Mutating an antibody against a BppU N-terminal domain

An aspartate sits among alanines on a short helix, a negative charge on an otherwise small-sided, nonpolar surface. This helix, with nearby strands and loops, forms the site studied here on a BppU N-terminal domain-containing protein from an Acidobacteriota bacterium. The binder is an antibody Fv, the paired variable domains of a heavy and a light chain. All structures and binding effects below come from computation, and none has been measured.

Target, possibly one domain of the full protein: MPAGIYNFTCDQGATFERVIEITNYDDSIVDLSGKTGRMQVRKDIESASALIELTTENNRMTFDSNAGSITLLISAADTAALQFSGIYDLEVVSSDGTVDRVLQGIFDLDENVTT

Starting antibody: VH: QVQLQESGPGLVAPSQSLSITCTVSGFSLTSSLVNWVRQPPGKGLEWLGMINFKGLTVYNSALKSRLSISKDNSKSQVFLKMNSLHTDDTARYYCARYGEYGMDYWGQGTTVTVSS VL: DIVLTQSPASLSASVGETVTITCRASGNIYSDLAWYQQKQGKSPQLLVYYANKLEDGVPSRFSGSGSGTQYSLKINSLQPDDFGSYYCQHDLDETTFGGGTKLEIK

Folding the sequences together gives this model.
Amino acid sequence: MPAGIYNFTCDQGATFERVIEITNYDDSIVDLSGKTGRMQVRKDIESASALIELTTENNRMTFDSNAGSITLLISAADTAALQFSGIYDLEVVSSDGTVDRVLQGIFDLDENVTT
Amino acid sequence: QVQLQESGPGLVAPSQSLSITCTVSGFSLTSSLVNWVRQPPGKGLEWLGMINFKGLTVYNSALKSRLSISKDNSKSQVFLKMNSLHTDDTARYYCARYGEYGMDYWGQGTTVTVSS
Amino acid sequence: DIVLTQSPASLSASVGETVTITCRASGNIYSDLAWYQQKQGKSPQLLVYYANKLEDGVPSRFSGSGSGTQYSLKINSLQPDDFGSYYCQHDLDETTFGGGTKLEIK
């Protein structure tokens, strides 16, 4: 299944929290039970390292299997420390090691103090 | 080697302003975030604010009206200014670098006493 | 804003004992919690980040745990150098320290 396209706007210095609902082609809830997630934000496709990584293991990503939703979370300190906007993808990893890329897009930093 | 060092006035009268300079070495202010933290005598740590690499500032909401943080990248200096001092502002003032995971390098701190 | 409440405020223990210090958040902080050690007369030092990750150079007898609103720092086999004050801190929203725990030699 091809990745969905979604662009995020992140207000620097503020907490970033987004809830993403993932559905199958038939609009049924995606089964996230027993799965892990990874989202890397990179300055551009050529960048060797991520600007920030959100995973189910570093508490920046939480799965709600009942709702079929993914919560992304970056602390206010970490959003203040980001230098660049970037591109991202979000992957869901099944217990058997299968990797599904479910989202991709732009991660845009908004440097305005009043939004 | 990463270092931060605070320099302040020592003694300041009430109602006056406090100015503290944090001089850094071993890293660039153009790619880093610096915090200010204070500690009153015998008490805990209180975060005051921060400045990031582009000059974005965030302040402790309770103190925001009296605080100003700025920097000079070419001098490797970060500045804290606090207006309308009270005796309750007597504390040791620290600057600290925010690393990848938290405040990983701290200055020695400088003591400021607010007294007439 | 999310506040941190540490307990106990002070603790007396002997060298070789194991102690646990707790930090309670007034709301979920998603393991965005650090622990700092401050020896008397010194600057704070980062010990633990993300609730349970040790900063480089920190002895393995320190360990952090917890999630949600409840977090702990455990110090196994206390050494003389471990006495001082300990602070929890989050920066999920406004950076906030707990009130501190003073660990004293018995």

Residues are numbered sequentially along each chain, not by an antibody numbering scheme. Each variant is built from and compared with the baseline, the best design up to that point.

What happens with tryptophan in place of light-chain Leu92, in CDR-L3? The mutation is predicted to be tolerated, with no clear gain. Leucine lies against target Thr15 and Leu73, and the backbone here hydrogen bonds to target Thr15 and Ala76. Tryptophan keeps all of this and spreads onto target Ile74 and Ser75, while heavy-chain Met50 loses contact with target Ala80. That loss may offset the wider coverage. The starting design remains the baseline.

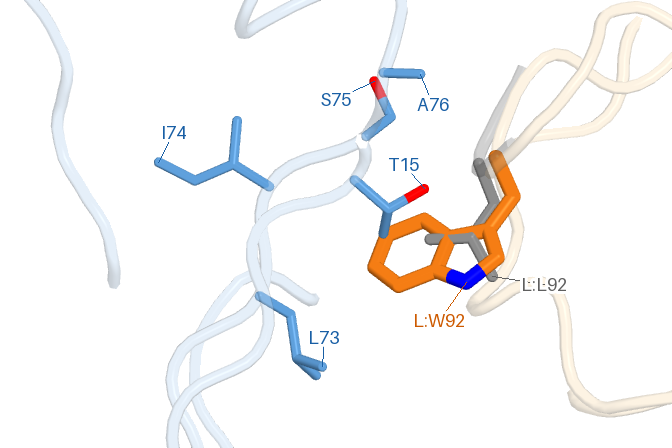
Tryptophan in place of light-chain Leu92 near target Thr15 and Leu73 to Ala76, with the old side chain gray, the new one orange and target residues blue. Here and below, any dashes link polar atoms that lie close in one sampled model; the description keeps to bonds found in a majority of the models.

How does the antibody fare with alanine in place of light-chain Ser31 and asparagine in place of light-chain Asp32, both in CDR-L1? The pair is predicted to be advantageous. Alanine rests against target Asn59, as serine did. Aspartate only grazed target Ser75, and asparagine grazes both Ser75 and Leu73. Such small contact changes do not explain the gain. Shedding a hydroxyl or a charge could make this loop easier to bury, but neither mutation can be credited alone. Both enter the baseline.

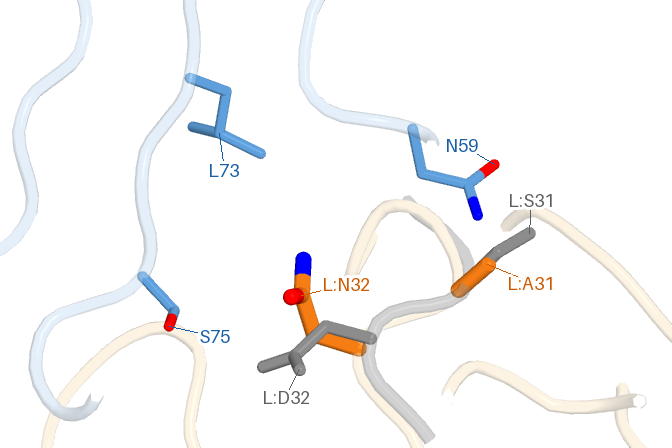
Alanine in place of light-chain Ser31 and asparagine in place of light-chain Asp32, with target Asn59, Leu73 and Ser75.

What does glutamate do in place of light-chain Asp91, in CDR-L3? It is predicted to be severely damaging. Aspartate sits against target Ala77 and makes a backbone-to-backbone hydrogen bond with target Ala76, whereas the variant cannot be placed reliably on the target. The charge is unchanged, so the extra methylene is the likely problem: a longer side chain may disturb the close approach of the backbones. Asp91 stays.

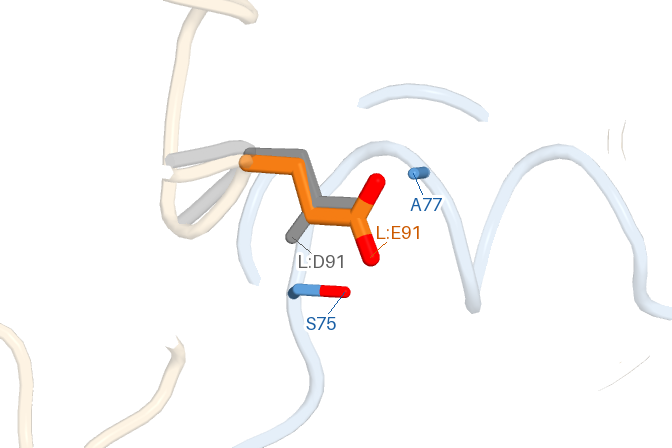
Glutamate in place of light-chain Asp91, with target Ser75 and Ala77.

What about asparagine in place of light-chain Leu92? The prediction is that it is highly damaging. No dependable model of the complex emerges, so there are no new contacts to inspect. Asparagine is close to leucine in size, but it offers a polar amide where leucine covered target Thr15 and Leu73. Since tryptophan was tolerated, nonpolar surface seems to matter more than exact shape. The baseline keeps leucine.

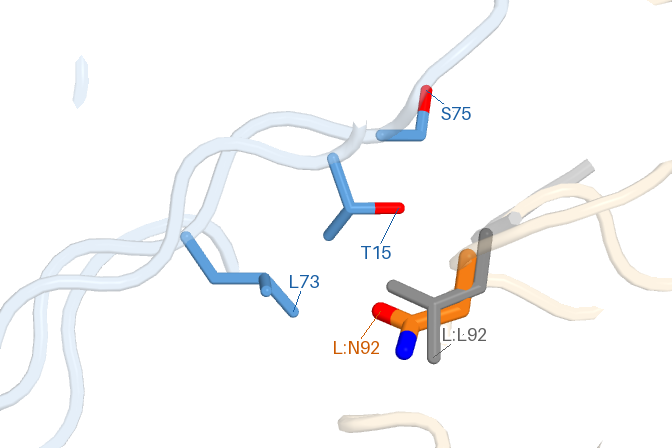
Asparagine in place of light-chain Leu92, with target Thr15, Leu73 and Ser75.

Moving to CDR-H2, what follows from asparagine in place of heavy-chain Phe53? This mutation is predicted to be very damaging and is dropped. The phenylalanine ring lies across target Ala81, Leu82 and Gln83, where the helix runs into a loop. With asparagine, the antibody's position on the target becomes uncertain. A small amide probably cannot supply the broad, flat surface of a ring.

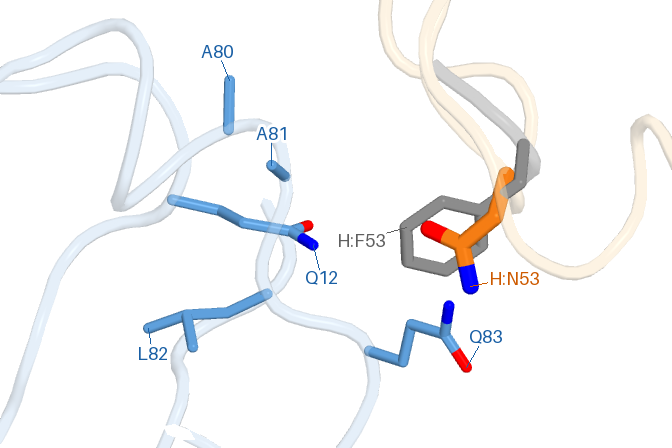
Asparagine in place of heavy-chain Phe53, with target Gln12 and Ala80 to Gln83.

What is the effect of histidine in place of light-chain Asp91 together with phenylalanine in place of light-chain Leu92? Together they are predicted to be severely damaging. The original residues anchor CDR-L3 on target Thr15, Leu73, Ala76 and Ala77, and the variant yields no trustworthy binding arrangement. Histidine is the likelier cause, since position 91 did not accept glutamate and position 92 did accept a large ring, but the two are not separated here. Neither is kept.

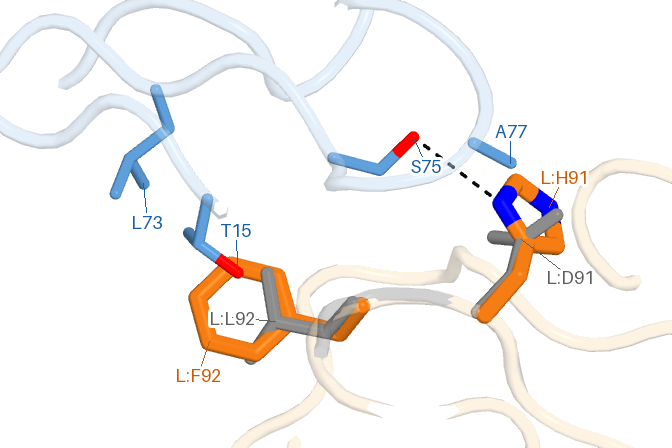
Histidine in place of light-chain Asp91 and phenylalanine in place of light-chain Leu92, with target Thr15, Leu73, Ser75 and Ala77.

How does glutamate behave in place of heavy-chain Phe53? It is predicted to be strongly damaging, and phenylalanine remains. The modelled complex is again too uncertain to read. Glutamate removes the ring from target Ala81, Leu82 and Gln83 and brings a carboxylate to residues with no positive charge to balance it. Because neutral asparagine also fared badly, loss of the ring is the simpler explanation.

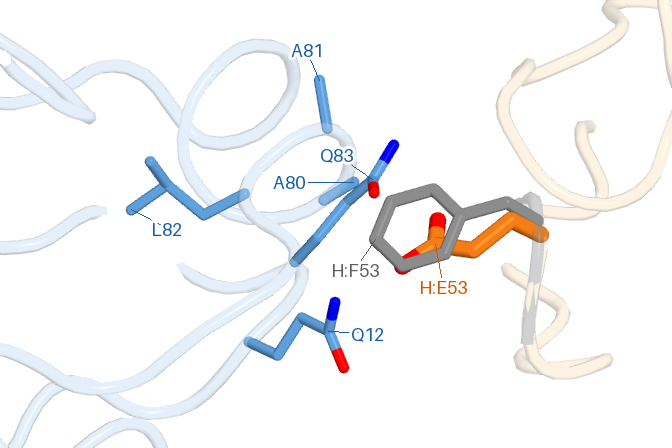
Glutamate in place of heavy-chain Phe53, with target Gln12 and Ala80 to Gln83.

What comes of aspartate in place of light-chain Leu92? This variant is predicted to be severely damaging and is set aside. It finds no well-defined position on the target. Covering target Thr15 and Leu73 with a carboxylate would strip water from a charged group with little in return. Taken with the asparagine result, this suggests that short polar side chains suit the patch poorly, charged or not.

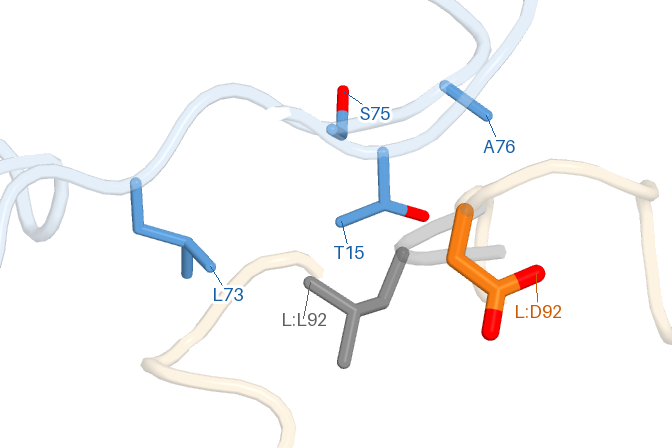
Aspartate in place of light-chain Leu92, laid onto the baseline's pose, with target Thr15, Leu73, Ser75 and Ala76.

And methionine in place of light-chain Asp91? It is predicted to be highly damaging, so the baseline is unchanged. A nonpolar side chain might seem a good neighbour for target Ala77, yet the variant gives no reliable complex. Every replacement tried here is larger than aspartate, which points to limited room. Aspartate might also help shape its own loop, though the contacts do not show this.

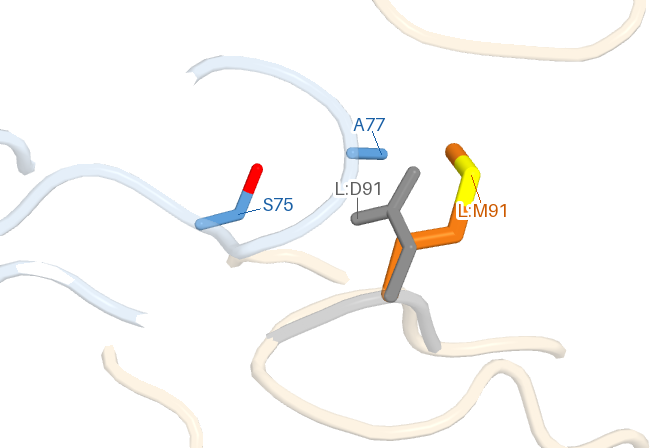
Methionine in place of light-chain Asp91, with target Ser75 and Ala77.

What happens with asparagine in place of heavy-chain Ser31, in CDR-H1, and glycine in place of light-chain Tyr30, in CDR-L1? The combination is predicted to be very damaging. In the baseline, the serine only brushes target Gln83, while the tyrosine lies against target Leu73. The variant's binding mode is unresolved. Glycine removes an entire ring and makes the loop more flexible, so it is a plausible cause, but the asparagine may contribute. Both are discarded.

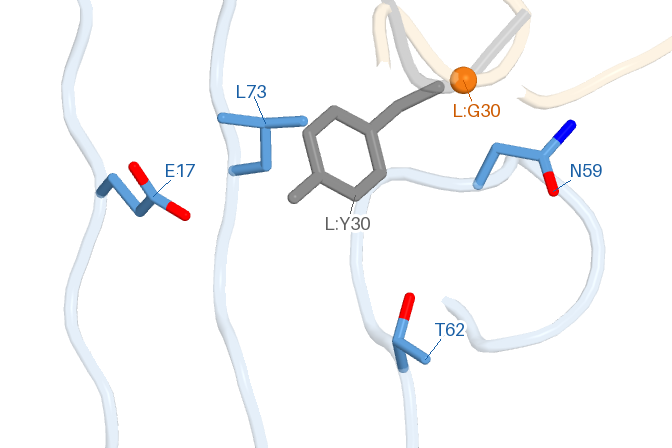
Glycine in place of light-chain Tyr30, with target Glu17, Asn59, Thr62 and Leu73.

What does histidine do in place of heavy-chain Phe53? It is predicted to be advantageous. Phenylalanine offered only nonpolar contact with target Ala81, Leu82 and Gln83. Histidine stays against Gln83 and hydrogen bonds both to it and to the backbone of Leu82, while heavy-chain Tyr98 picks up contact with target Ala81. Asparagine and glutamate can hydrogen bond too, so the benefit probably comes from carrying polar atoms on a flat ring. His53 joins the baseline.

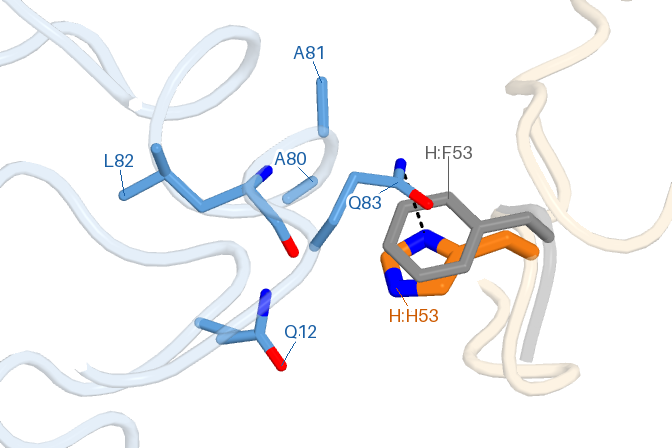
Histidine in place of heavy-chain Phe53, with target Gln12 and Ala80 to Gln83.

In CDR-H3, what follows from arginine in place of heavy-chain Tyr98? The mutation is predicted to be advantageous and is carried forward. Tyrosine touches target Ala77 and Ala81 and hydrogen bonds to Asp78, the aspartate of the target's helix. Arginine gives up Ala81, keeps Ala77 and forms a salt bridge with Asp78. Its long stem and positive tip suit an acid set among alanines, and the charge pairing appears to outweigh the lost contact.

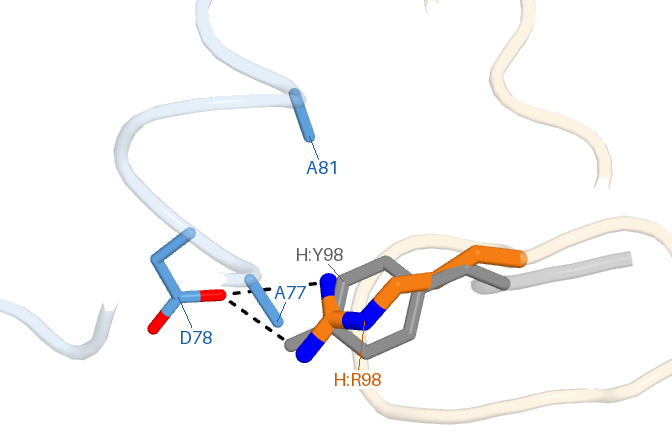
Arginine in place of heavy-chain Tyr98, with target Ala77, Asp78 and Ala81.

What about aspartate in place of light-chain Asn32, restoring the starting residue? The reversal is predicted to be tolerated. Asparagine skims target Leu73 and Ser75, aspartate skims only Ser75, and light-chain Ala31 loses its contact with target Asn59. The charge at position 32 therefore seems to matter little in this setting. That hints that Ala31 supplied the earlier gain, although the heavy chain has changed since then. The baseline retains Asn32.

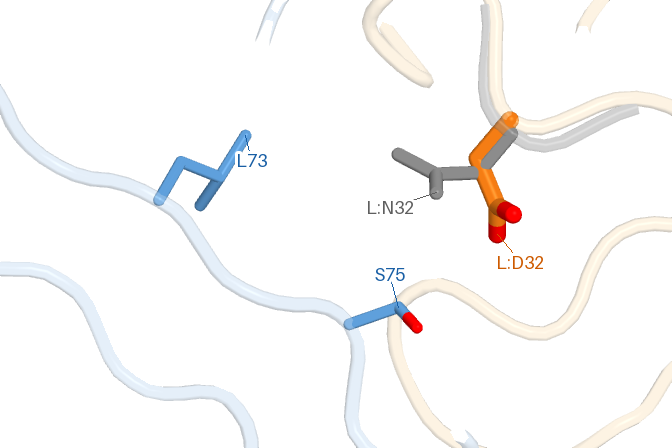
Aspartate in place of light-chain Asn32, with target Leu73 and Ser75.

How does the design respond to alanine in place of heavy-chain Leu56, in CDR-H2? This is predicted to be severely damaging. Leucine reaches target Gln12 and Val113, whereas alanine makes no lasting contact with the target. Heavy-chain His53 also loses its hydrogen bond to target Gln83. The leucine's nonpolar reach may therefore both fill this part of the interface and steady its loop. Leu56 is kept.

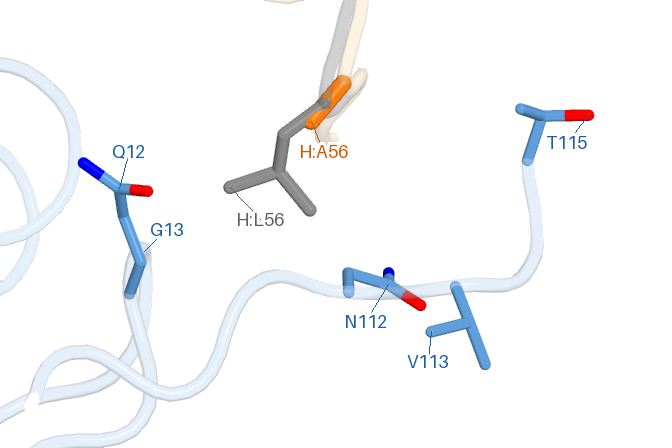
Alanine in place of heavy-chain Leu56, with target Gln12, Gly13, Asn112, Val113 and Thr115.

What is the effect of histidine in place of heavy-chain Leu33, in CDR-H1? It is predicted to be strongly damaging and is not adopted. Leucine fits against target Ala80 and Ala81. Histidine makes only glancing contact with these and with Ala77, and the hydrogen bond from heavy-chain His53 to target Gln83 disappears. Alanine methyl groups give a polar ring nothing to bond with, which may explain why a residue that helps at position 53 does not help here.

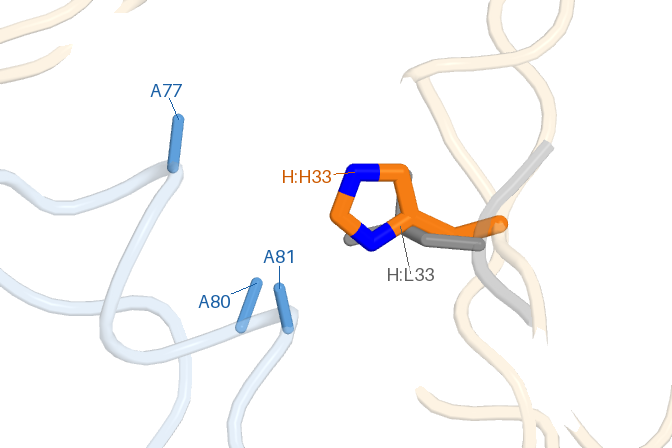
Histidine in place of heavy-chain Leu33, with target Ala77, Ala80 and Ala81.

What does tryptophan do in place of light-chain Leu92 on the present baseline? This time it is predicted to be advantageous, and it is kept. As before, it preserves the backbone hydrogen bonds to target Thr15 and Ala76 and extends leucine's coverage of Thr15 and Leu73 to Ile74 and Ser75. Now, however, light-chain Asn32 also settles against target Ser75, with no loss at heavy-chain Met50. The same mutation can thus count differently in a new background, although which earlier change matters is not established.

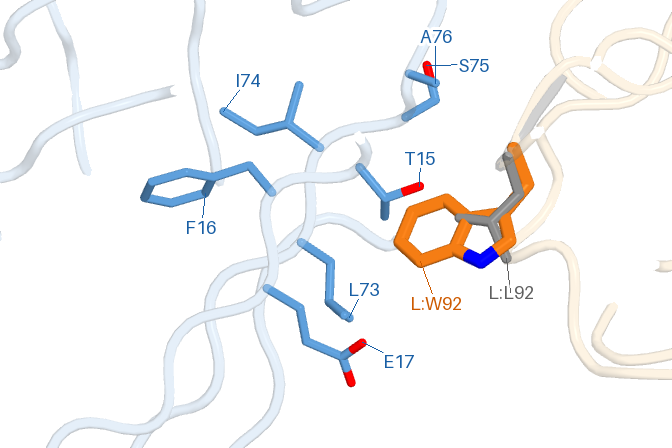
Tryptophan in place of light-chain Leu92, with target Thr15 to Glu17 and Leu73 to Ala76.

This variant is the best design overall and is predicted to bind far better than the starting antibody, with a confidently modelled interface. It carries heavy-chain His53 and Arg98 and light-chain Ala31, Asn32 and Trp92.

Final antibody: VH: QVQLQESGPGLVAPSQSLSITCTVSGFSLTSSLVNWVRQPPGKGLEWLGMINHKGLTVYNSALKSRLSISKDNSKSQVFLKMNSLHTDDTARYYCARRGEYGMDYWGQGTTVTVSS VL: DIVLTQSPASLSASVGETVTITCRASGNIYANLAWYQQKQGKSPQLLVYYANKLEDGVPSRFSGSGSGTQYSLKINSLQPDDFGSYYCQHDWDETTFGGGTKLEIK

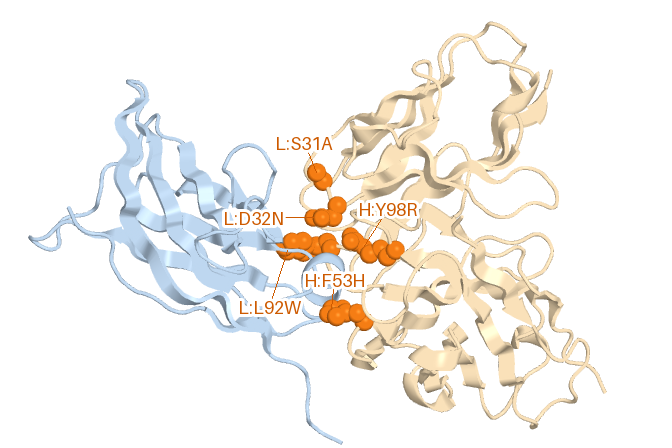
The whole final complex, with the target pale blue, the antibody pale orange and the side chains that differ from the start as orange spheres.

For this target, the predictions favor meeting the helix with a positive side chain at heavy-chain 98, opposite target Asp78, and a nonpolar one at heavy-chain 33, over target Ala80 and Ala81. Heavy-chain 53 does best with a ring that can hydrogen bond to the backbone of target Leu82, and heavy-chain 56 with leucine's reach toward target Gln12. Heavy-chain Lys54 forms a salt bridge with target Glu111 in both the starting and final models, but was never varied.

On the light chain, the predictions favor aspartate at 91, close against target Ala77, and a large, mainly nonpolar side chain at 92, over target Thr15 and Leu73 to Ser75. Tyr30 is probably worth keeping, and alanine at 31 goes well with either asparagine or aspartate at 32. They argue against larger residues at light-chain 91, short polar ones at light-chain 92, losing the ring at heavy-chain 53, trimming heavy-chain 56, and setting a polar ring at heavy-chain 33 against the target's alanines.